Interviewer: The target is methylmalonyl-CoA mutase, or possibly one domain of it: MERKRKLRVLVAKPGLDGHDRGARVIARGLRDAGFEVIYTGVHQTPEQIVNAAIQEDVDLVGLSCLSGAHLHLFSEVVRQLRAGGAGDITVIGGGIIPEEDIPRLKKAGIKHVFLPGTPIVEIVDWTLKNVRPDSRSGSPGKKAG

The starting antibody Fv, numbered sequentially along each chain, is: VH: QVQLVQSGAEVKKPGSSVKVSCKASGGTIYDSYISWVRQAPGQGLEWMGWIYQYRGYINYAQKFQGRVIITADESSNTAYMELNSLKSEDTAVYYCAKGATRRRSGRRPSPFDPFEIWGQGTMVTVSS VL: DIVLTQTPLSLPVSLGDQASISCRSSQSLVFYNGDNLLHWYLQKPGQSPKLLIYKASNRYSGVPDRFSGSGSGTDFTLKISRVEAEDLGVYFCSQKYSYTATTFGAGTKLELK

Structure prediction before any mutation:
Amino acid sequence: MERKRKLRVLVAKPGLDGHDRGARVIARGLRDAGFEVIYTGVHQTPEQIVNAAIQEDVDLVGLSCLSGAHLHLFSEVVRQLRAGGAGDITVIGGGIIPEEDIPRLKKAGIKHVFLPGTPIVEIVDWTLKNVRPDSRSGSPGKKAG
Amino acid sequence: QVQLVQSGAEVKKPGSSVKVSCKASGGTIYDSYISWVRQAPGQGLEWMGWIYQYRGYINYAQKFQGRVIITADESSNTAYMELNSLKSEDTAVYYCAKGATRRRSGRRPSPFDPFEIWGQGTMVTVSS
Amino acid sequence: DIVLTQTPLSLPVSLGDQASISCRSSQSLVFYNGDNLLHWYLQKPGQSPKLLIYKASNRYSGVPDRFSGSGSGTDFTLKISRVEAEDLGVYFCSQKYSYTATTFGAGTKLELK
Repeated sequence: MERKRKLRVLVAKPGLDGHDRGARVIARGLRDAGFEVIYTGVHQTPEQIVNAAIQEDVDLVGLSCLSGAHLHLFSEVVRQLRAGGAGDITVIGGGIIPEEDIPRLKKAGIKHVFLPGTPIVEIVDWTLKNVRPDSRSGSPGKKAG
Repeated sequence: QVQLVQSGAEVKKPGSSVKVSCKASGGTIYDSYISWVRQAPGQGLEWMGWIYQYRGYINYAQKFQGRVIITADESSNTAYMELNSLKSEDTAVYYCAKGATRRRSGRRPSPFDPFEIWGQGTMVTVSS
Repeated sequence: DIVLTQTPLSLPVSLGDQASISCRSSQSLVFYNGDNLLHWYLQKPGQSPKLLIYKASNRYSGVPDRFSGSGSGTDFTLKISRVEAEDLGVYFCSQKYSYTATTFGAGTKLELK
């Protein structure tokens, strides 16, 4: 059966950042928009986030950081996804991210950064346009790579 | 139900290569994690690597990096393991294995799944 | 790599005995979601390994309830409440916490006295 599969999204807060209110609002908004959302909570190591993303077979990882450690923590998630053979999973950033850091995050492999106050509908629209669903079992047998 | 059937036993000389096949029936290998595990006579099990053809992912155990090549062919529903530069200590039974426990709930295969299904094994003997 | 140490390496029993096999991991196998990624396999003579217990304590389909698994973190145990002839063989623990470096214990041979 061809299934129009809901995109699966992991929402995570790496490191020692305990500010989870915004991430929970985003997770709820994405669920309301029809995505399957896994929220890992706060204080996740990059390894825990990567393991969850692979185990849950997500299409997108959304990282939120308000503590200022985003350059290292977001980059490490991307690096570990690639090292584990899951480099096709899209990673985006959010939270309080200085605009001057965005080019460095993109060079590290973060596909997009949403600034505070971005409407949920904009995040949903970007995701639908830019994130490819997993081609497993519902696709015509081609490698996704 | 899925079955994995492997190619027959082989006798090889040191320095040569071997390529073992693992054909699936009752299911597809394309969207499964297929692992290779070997067992030397009287010894334990040693993981060699896996392939996930659906996304093009391949991982090799560090010990075999540079000597092992794992591939898969969707059209024949067959995975392959090639081990090069054979030595006498490569004498072992080579198994292919896969997990399948997540599909019943609509969950996708995961490389964290236990090995539910094993091939019958292929004895490779390396002697001069 | 994660080292799994099984004890004992050989376990002589009489039919009907209780058997207990230990697997100790060099590091915690607790996954992000609380699962313990430690699995048990039985390999009977001349056969491929077969899955018995997954995630430390869950019996795989078709496995008799005389088999039980327990433990968490680094210390795990497989128990057989009443050994039957069909239970003889080599038992392996395996970790999938590191899916890019899967490892096995050395095995425990369950054999008749």

Designer: Every structure and binding effect here is a model's prediction, not an experimental finding.

Interviewer: The first design changes R to D at VH position 107, which has no steady contact, and F to L at VH 112, which rests against target N51, I54 and Q55. Does the modelled complex tighten or loosen?

Designer: It loosens greatly. No reliable pose emerges, so neither substitution can be singled out. The starting design remains the parent.

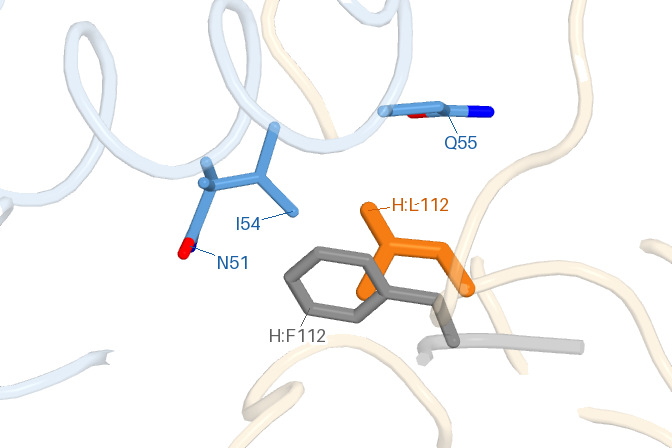
F to L at VH 112 beside target N51, I54 and Q55, with the old side chain gray, the new one orange and target residues blue. These views use one predicted model apiece and draw its polar contacts as dashes; a bond that most other predictions lack is treated as absent in the text.

Interviewer: Next come Y to N at VH 57, P to G at VH 109 and Y to H at VL 32. VH Y57 lies on target G85, A86 and D88, hydrogen-bonding to D88. VH P109 has no steady partner, while VL Y32 covers target Q48, N51, A52 and Q55 and bonds to E56. Tighter or looser?

Designer: Looser, by prediction. The pose shifts, VH N57 keeps the D88 bond but leaves A86, and VL H32 bonds to Q55 instead of E56. The smaller side chains may cover less surface, though the glycine could also unsettle its loop.

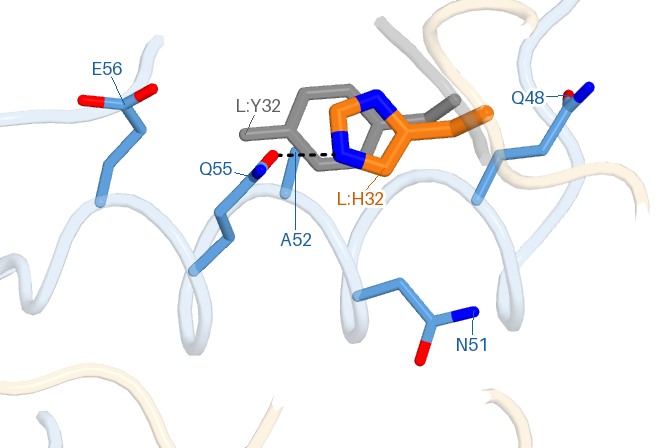
Y to H at VL 32, with target Q48, N51, A52, Q55 and E56.

Interviewer: VH R55 forms salt bridges with target D57 and D88. Does R to E at this position retain, exceed or fall short of the parent's binding?

Designer: It falls far short in the model. The glutamate sits near D88, likely turning attraction into repulsion. The pose moves, and VH Y57 loses its own hold on D88.

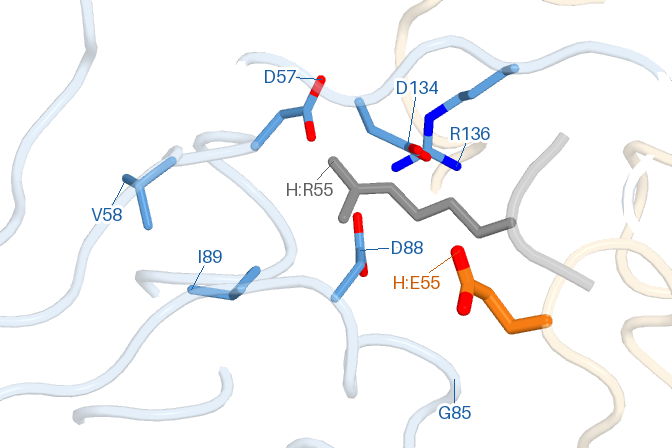
R to E at VH 55, near target D57 and D88.

Interviewer: Take Y to G at VH 30, Y to I at VH 54 and F to T at VH 112. The first tyrosine has no steady contact, the second grazes target D134, R136 and S137, and the phenylalanine sits on the helix around target I54. Where does this design stand?

Designer: Far behind the parent, as predicted. Three aromatic rings go at once, and without a dependable pose I cannot say which matters.

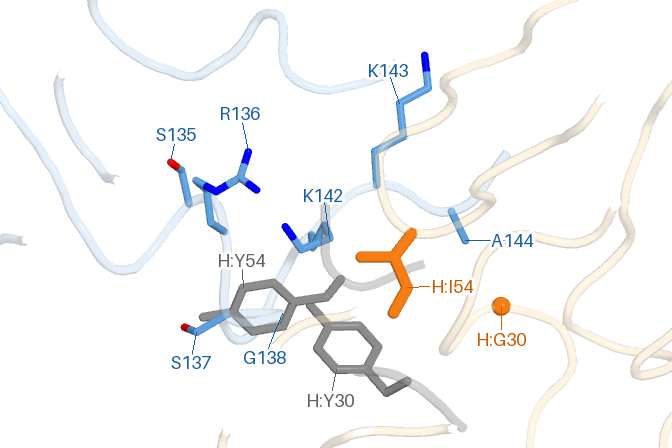
Y to I at VH 54 and Y to G at VH 30, near target S135, R136 and S137.

Interviewer: Suppose we have Y to R at both VH 54 and VH 57, and F to M at VL 31. The tyrosines lie by target D134 and D88 respectively, and VL F31 touches target N51 and Q55. Is this a poorer binder?

Designer: No, it is predicted to be better, and it becomes the parent. In a shifted pose, VH R54 forms a salt bridge with target D134 and a backbone bond with S135. VH R57 pairs with target D57 and D88, and VL M31 keeps the old contacts. Matching positive charges to these acidic loops plausibly helps, although no substitution is tested alone.

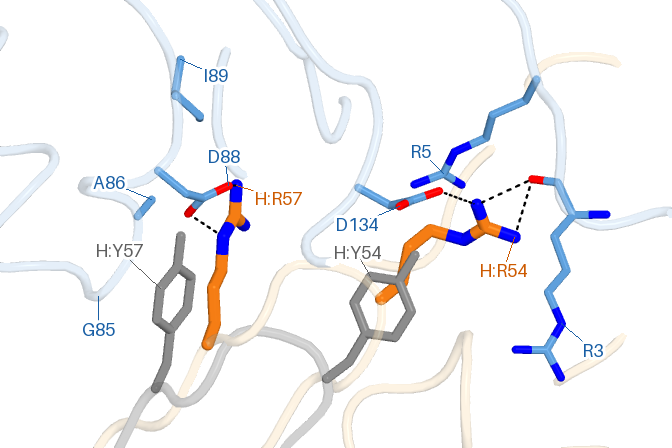
Y to R at VH 54 and VH 57, with target residues including R5, D88 and D134.

Interviewer: What about R to Y at VH 103, which has no steady contact, with F to V at VH 112, which touches target N51, I54 and Q55? Does the complex tighten or loosen?

Designer: Neither; modelled binding is about the same, so the parent stays. VH Y103 finds no partner, and VH V112 reaches only Q55. The ring at 112 seems dispensable, at least in this combination.

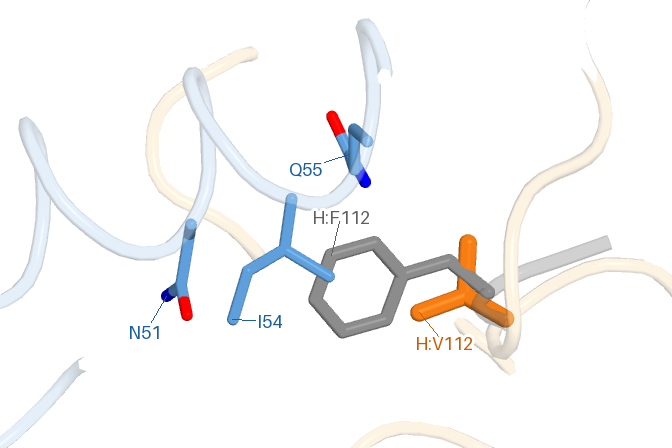
F to V at VH 112, with target N51, I54 and Q55.

Interviewer: Now R to H at VH 57, the partner of target D57 and D88, and P to W at VH 111, which rests on target I54. Tighter or looser?

Designer: Much looser in the prediction, with no trustworthy pose. Histidine is mostly uncharged and tryptophan far bulkier than proline, so either could be responsible.

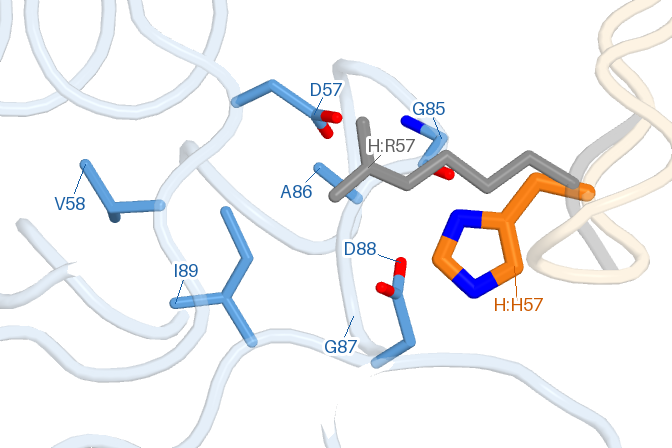
R to H at VH 57, laid onto the parent's pose, near target D57 and D88.

Interviewer: Consider Y to R at VH 30, which now hydrogen-bonds to target R136, and R to N at VH 57, which pairs with the two aspartates. Is the parent's binding retained, exceeded or missed?

Designer: The computed binding falls far short. The pose shifts, VH R30 has no steady partner, and VH N57 reaches only target G85 and the R82 backbone. The missing salt bridges are a likely cost, though not an isolated one.

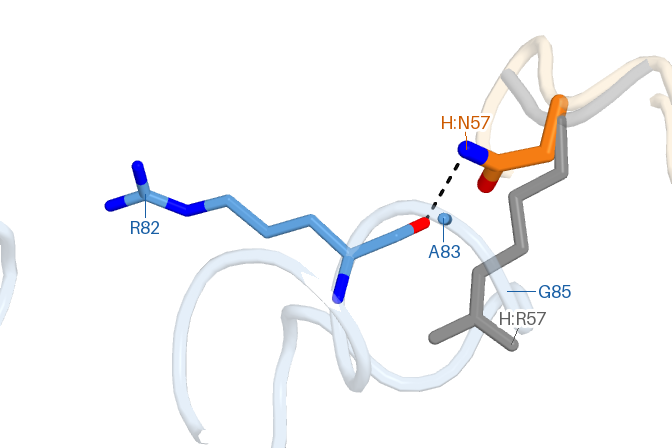
R to N at VH 57, with the parent laid onto the new pose, near target R82, A83 and G85.

Interviewer: In this parent, VH R55 forms salt bridges with target D57, D59 and D88, and bonds to the backbone of D57, V58 and P133. Where does R to N at that position leave us?

Designer: Far behind, the model predicts. Asparagine only brushes target D57 and D134, and neighbouring VH R54 loses contacts too. Since both glutamate and asparagine do badly on their own, this site appears to need a long, positive side chain.

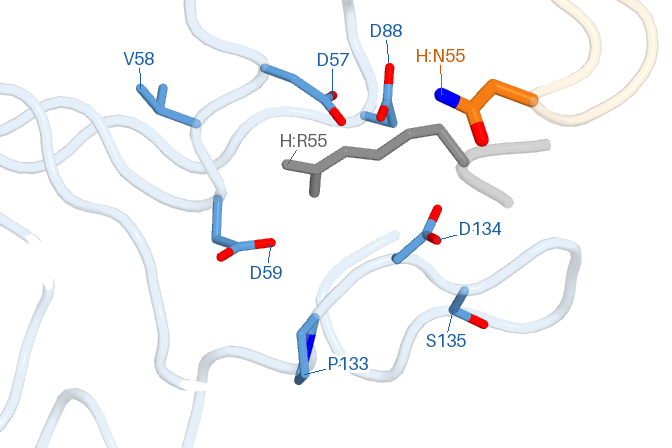
R to N at VH 55, with target residues including D57, D59 and D88.

Interviewer: Suppose we make Y to F at VH 30, next to target R136, and R to H at VH 57, next to target D57 and D88. Does binding become poorer?

Designer: Yes, much poorer by prediction. VH F30 still touches R136 but has no hydroxyl to bond with it. VH H57 hydrogen-bonds to target D88 and the G85 backbone, probably a weak replacement for two salt bridges.

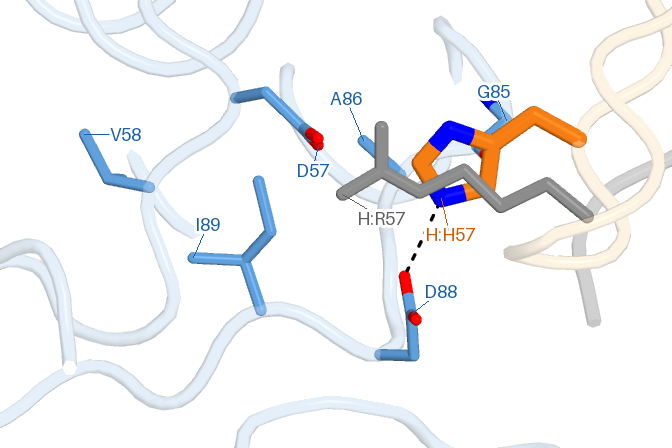
R to H at VH 57, with target D57, G85, A86 and D88.

Interviewer: Another design returns R to Y at VH 57, by those same aspartates, and adds R to D at VH 107, which has no steady contact. Does that tighten or loosen the complex?

Designer: It loosens the modelled complex greatly, leaving no credible pose. Every replacement of VH R57 has fared badly, though always alongside another substitution.

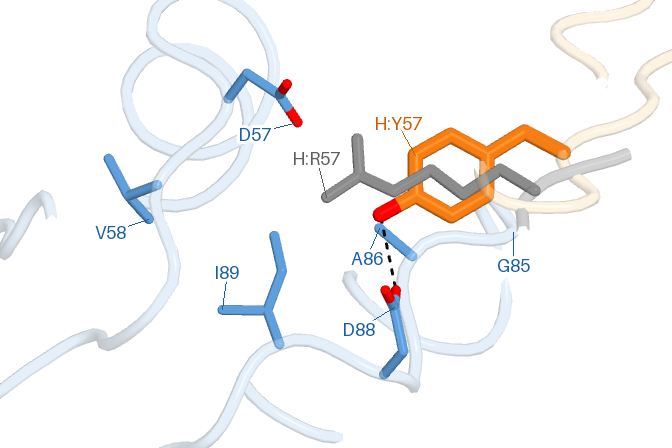
R to Y at VH 57, near target D57 and D88.

Interviewer: Then there are Y to F at VH 30, D to I at VH 31 and Y to M at VL 97. The old residues bond to target R136, R5 and E47 respectively. Tighter or looser?

Designer: Looser, in the model. All three polar links disappear. VH F30 still leans on R136, VH I31 has no steady contact, and VL M97 makes a backbone bond to target N51. The cost could be shared.

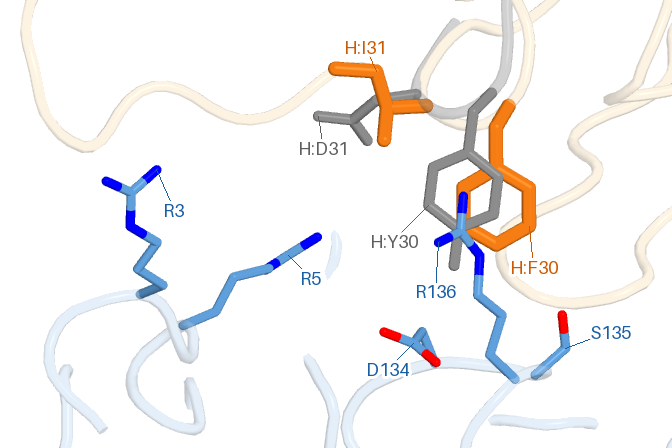
Y to F at VH 30 and D to I at VH 31, near target R5 and R136.

Interviewer: VH D31 forms a salt bridge with target R5. With only D to Q at that position, does binding match, exceed or fall short of the parent's?

Designer: It is predicted to fall short. Glutamine is polar but neutral and, like isoleucine, finds no partner. That suggests the negative charge is what counts.

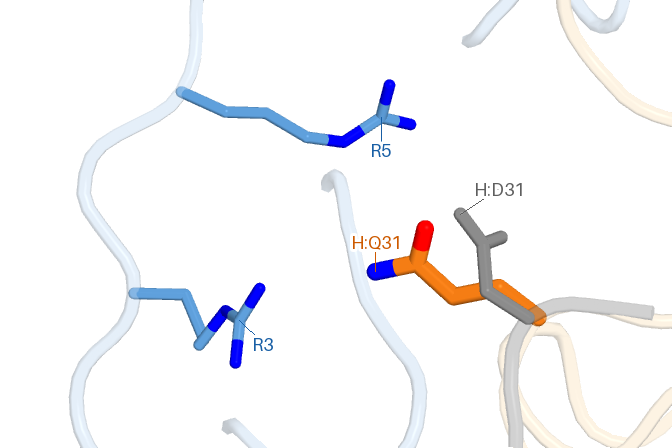
D to Q at VH 31, with target R3 and R5.

Interviewer: Take Y to F at both VL 97 and VL 99. The first hydrogen-bonds to target E47; the second bonds to target Q80 and touches V50, I54 and G84. Where does this stand?

Designer: Ahead in predicted binding, and it becomes the parent. Both hydrogen bonds go, but VL F97 stays on E47 and VL F99 on I54 and G84. VH R54 trades its salt bridge with target D134 for one with D57, and VH R108 also pairs with D57. The hydroxyls seem unnecessary, but the contacts don't clearly explain the gain.

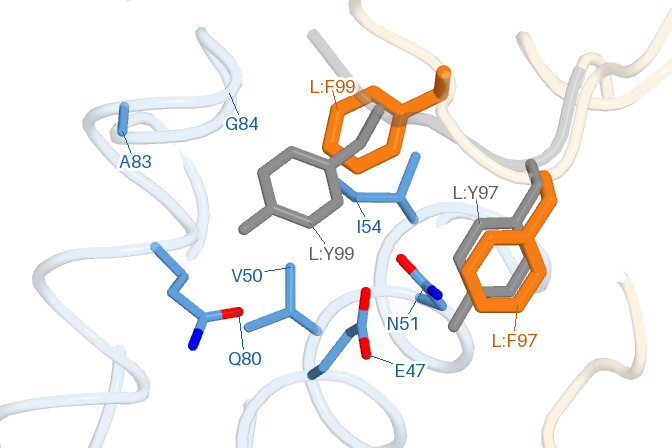
Y to F at VL 97 and VL 99, with target residues including E47, I54, Q80 and G84.

Interviewer: Suppose we add G to E at VH 56, R to E at VH 108 and F to T at VL 99. The glycine's backbone bonds to target S135, the arginine pairs with target E36 and D57, and the ring lies on target I54 and G84. A poorer binder?

Designer: Yes, the model expects a poorer one. The pose shifts, VH E56 has no steady contact, and VL T99 touches target V50 and I54. VH E108 now faces the like-charged target D57, which is one plausible cause.

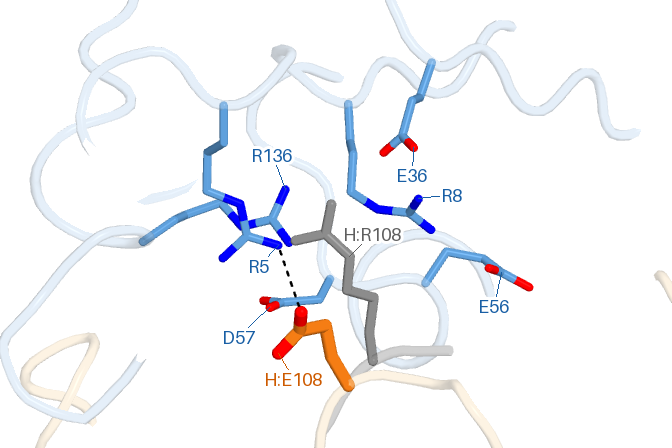
R to E at VH 108, with target residues including R5, R8, E36 and D57.

Interviewer: What about R to E at VH 107 alone, where the arginine has no steady contact? Does the complex tighten or loosen?

Designer: It tightens in the prediction, giving a new parent. VH E107 has no steady contact either, but VH G106 gains a backbone bond to target R8, while VH R54 and R108 lose their salt bridges to D57. Less positive charge may suit a loop near target R5 and R8. Still, both designs with aspartate here did badly, with other substitutions present, so that explanation is tentative.

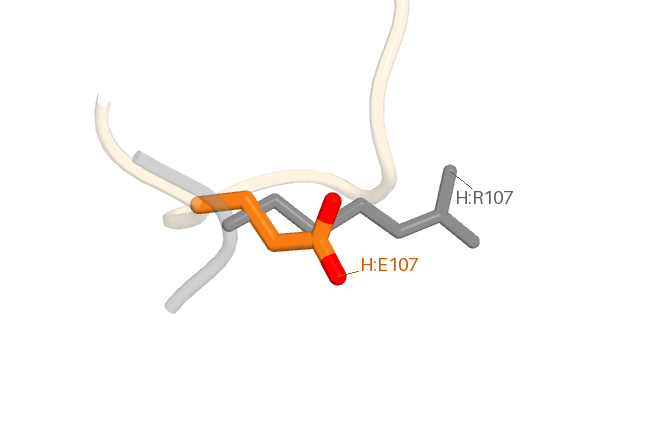
R to E at VH 107, with no target residue close enough to draw.

Interviewer: And G to S at VH 99, which also lacks a steady contact. Tighter or looser?

Designer: Neither, really; predicted binding is about level, and the parent stays. The serine finds no partner, and a few contacts elsewhere drop away, including that of VH D31 with target R5, without evident cost.

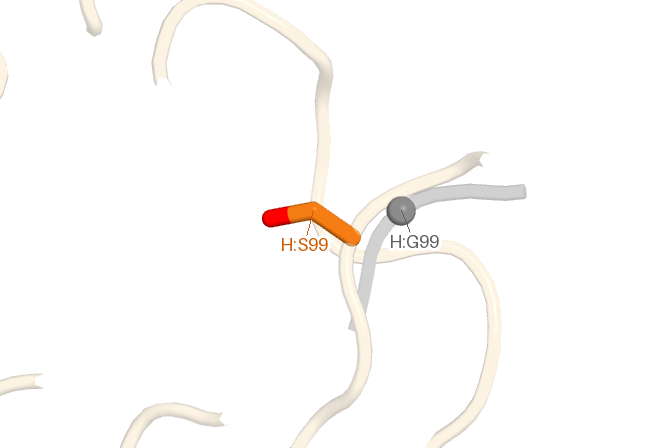
G to S at VH 99, with no target residue near enough to show.

Interviewer: Which design comes out best overall?

Designer: The one carrying VH R54, R57 and E107 with VL M31, F97 and F99. It has a confident pose and is predicted to bind far better than the start: VH: QVQLVQSGAEVKKPGSSVKVSCKASGGTIYDSYISWVRQAPGQGLEWMGWIYQRRGRINYAQKFQGRVIITADESSNTAYMELNSLKSEDTAVYYCAKGATRRRSGERPSPFDPFEIWGQGTMVTVSS VL: DIVLTQTPLSLPVSLGDQASISCRSSQSLVMYNGDNLLHWYLQKPGQSPKLLIYKASNRYSGVPDRFSGSGSGTDFTLKISRVEAEDLGVYFCSQKFSFTATTFGAGTKLELK

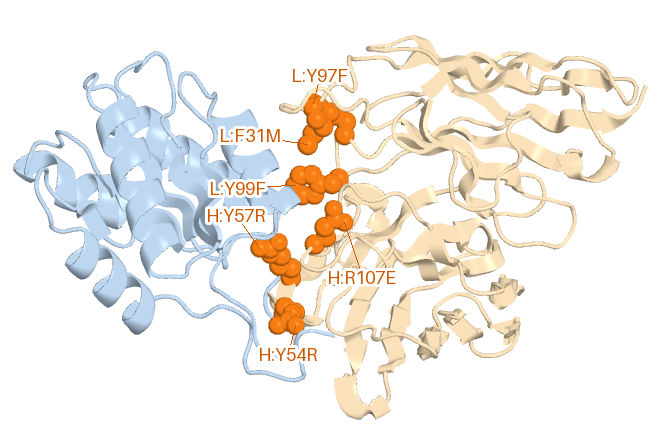
The whole final complex, with the target pale blue, the binder pale orange and side chains that differ from the start as orange spheres.

Interviewer: What does this target want from a binder?

Designer: The predictions favor arginines facing its acidic loops. The evidence is clearest for VH R55, against target D57, D59 and D88. Support for VH R57 at D88, VH R54 at D134 and VH R108 at E36 and D59 comes from combined substitutions. They also favor aspartate at VH 31, opposite target R5, and glutamate over arginine at VH 107.

Along the target helix from Q48 to Q55, the favored design uses uncharged side chains: VH S110, P111 and F112, and VL M31, Y32 and F99. Valine appears tolerable at VH 112, and VL 97 and 99 need no hydroxyls. The predictions argue against shortening or neutralizing VH R55 or R57, putting acids at VH 55 or 108, and removing the charge at VH 31.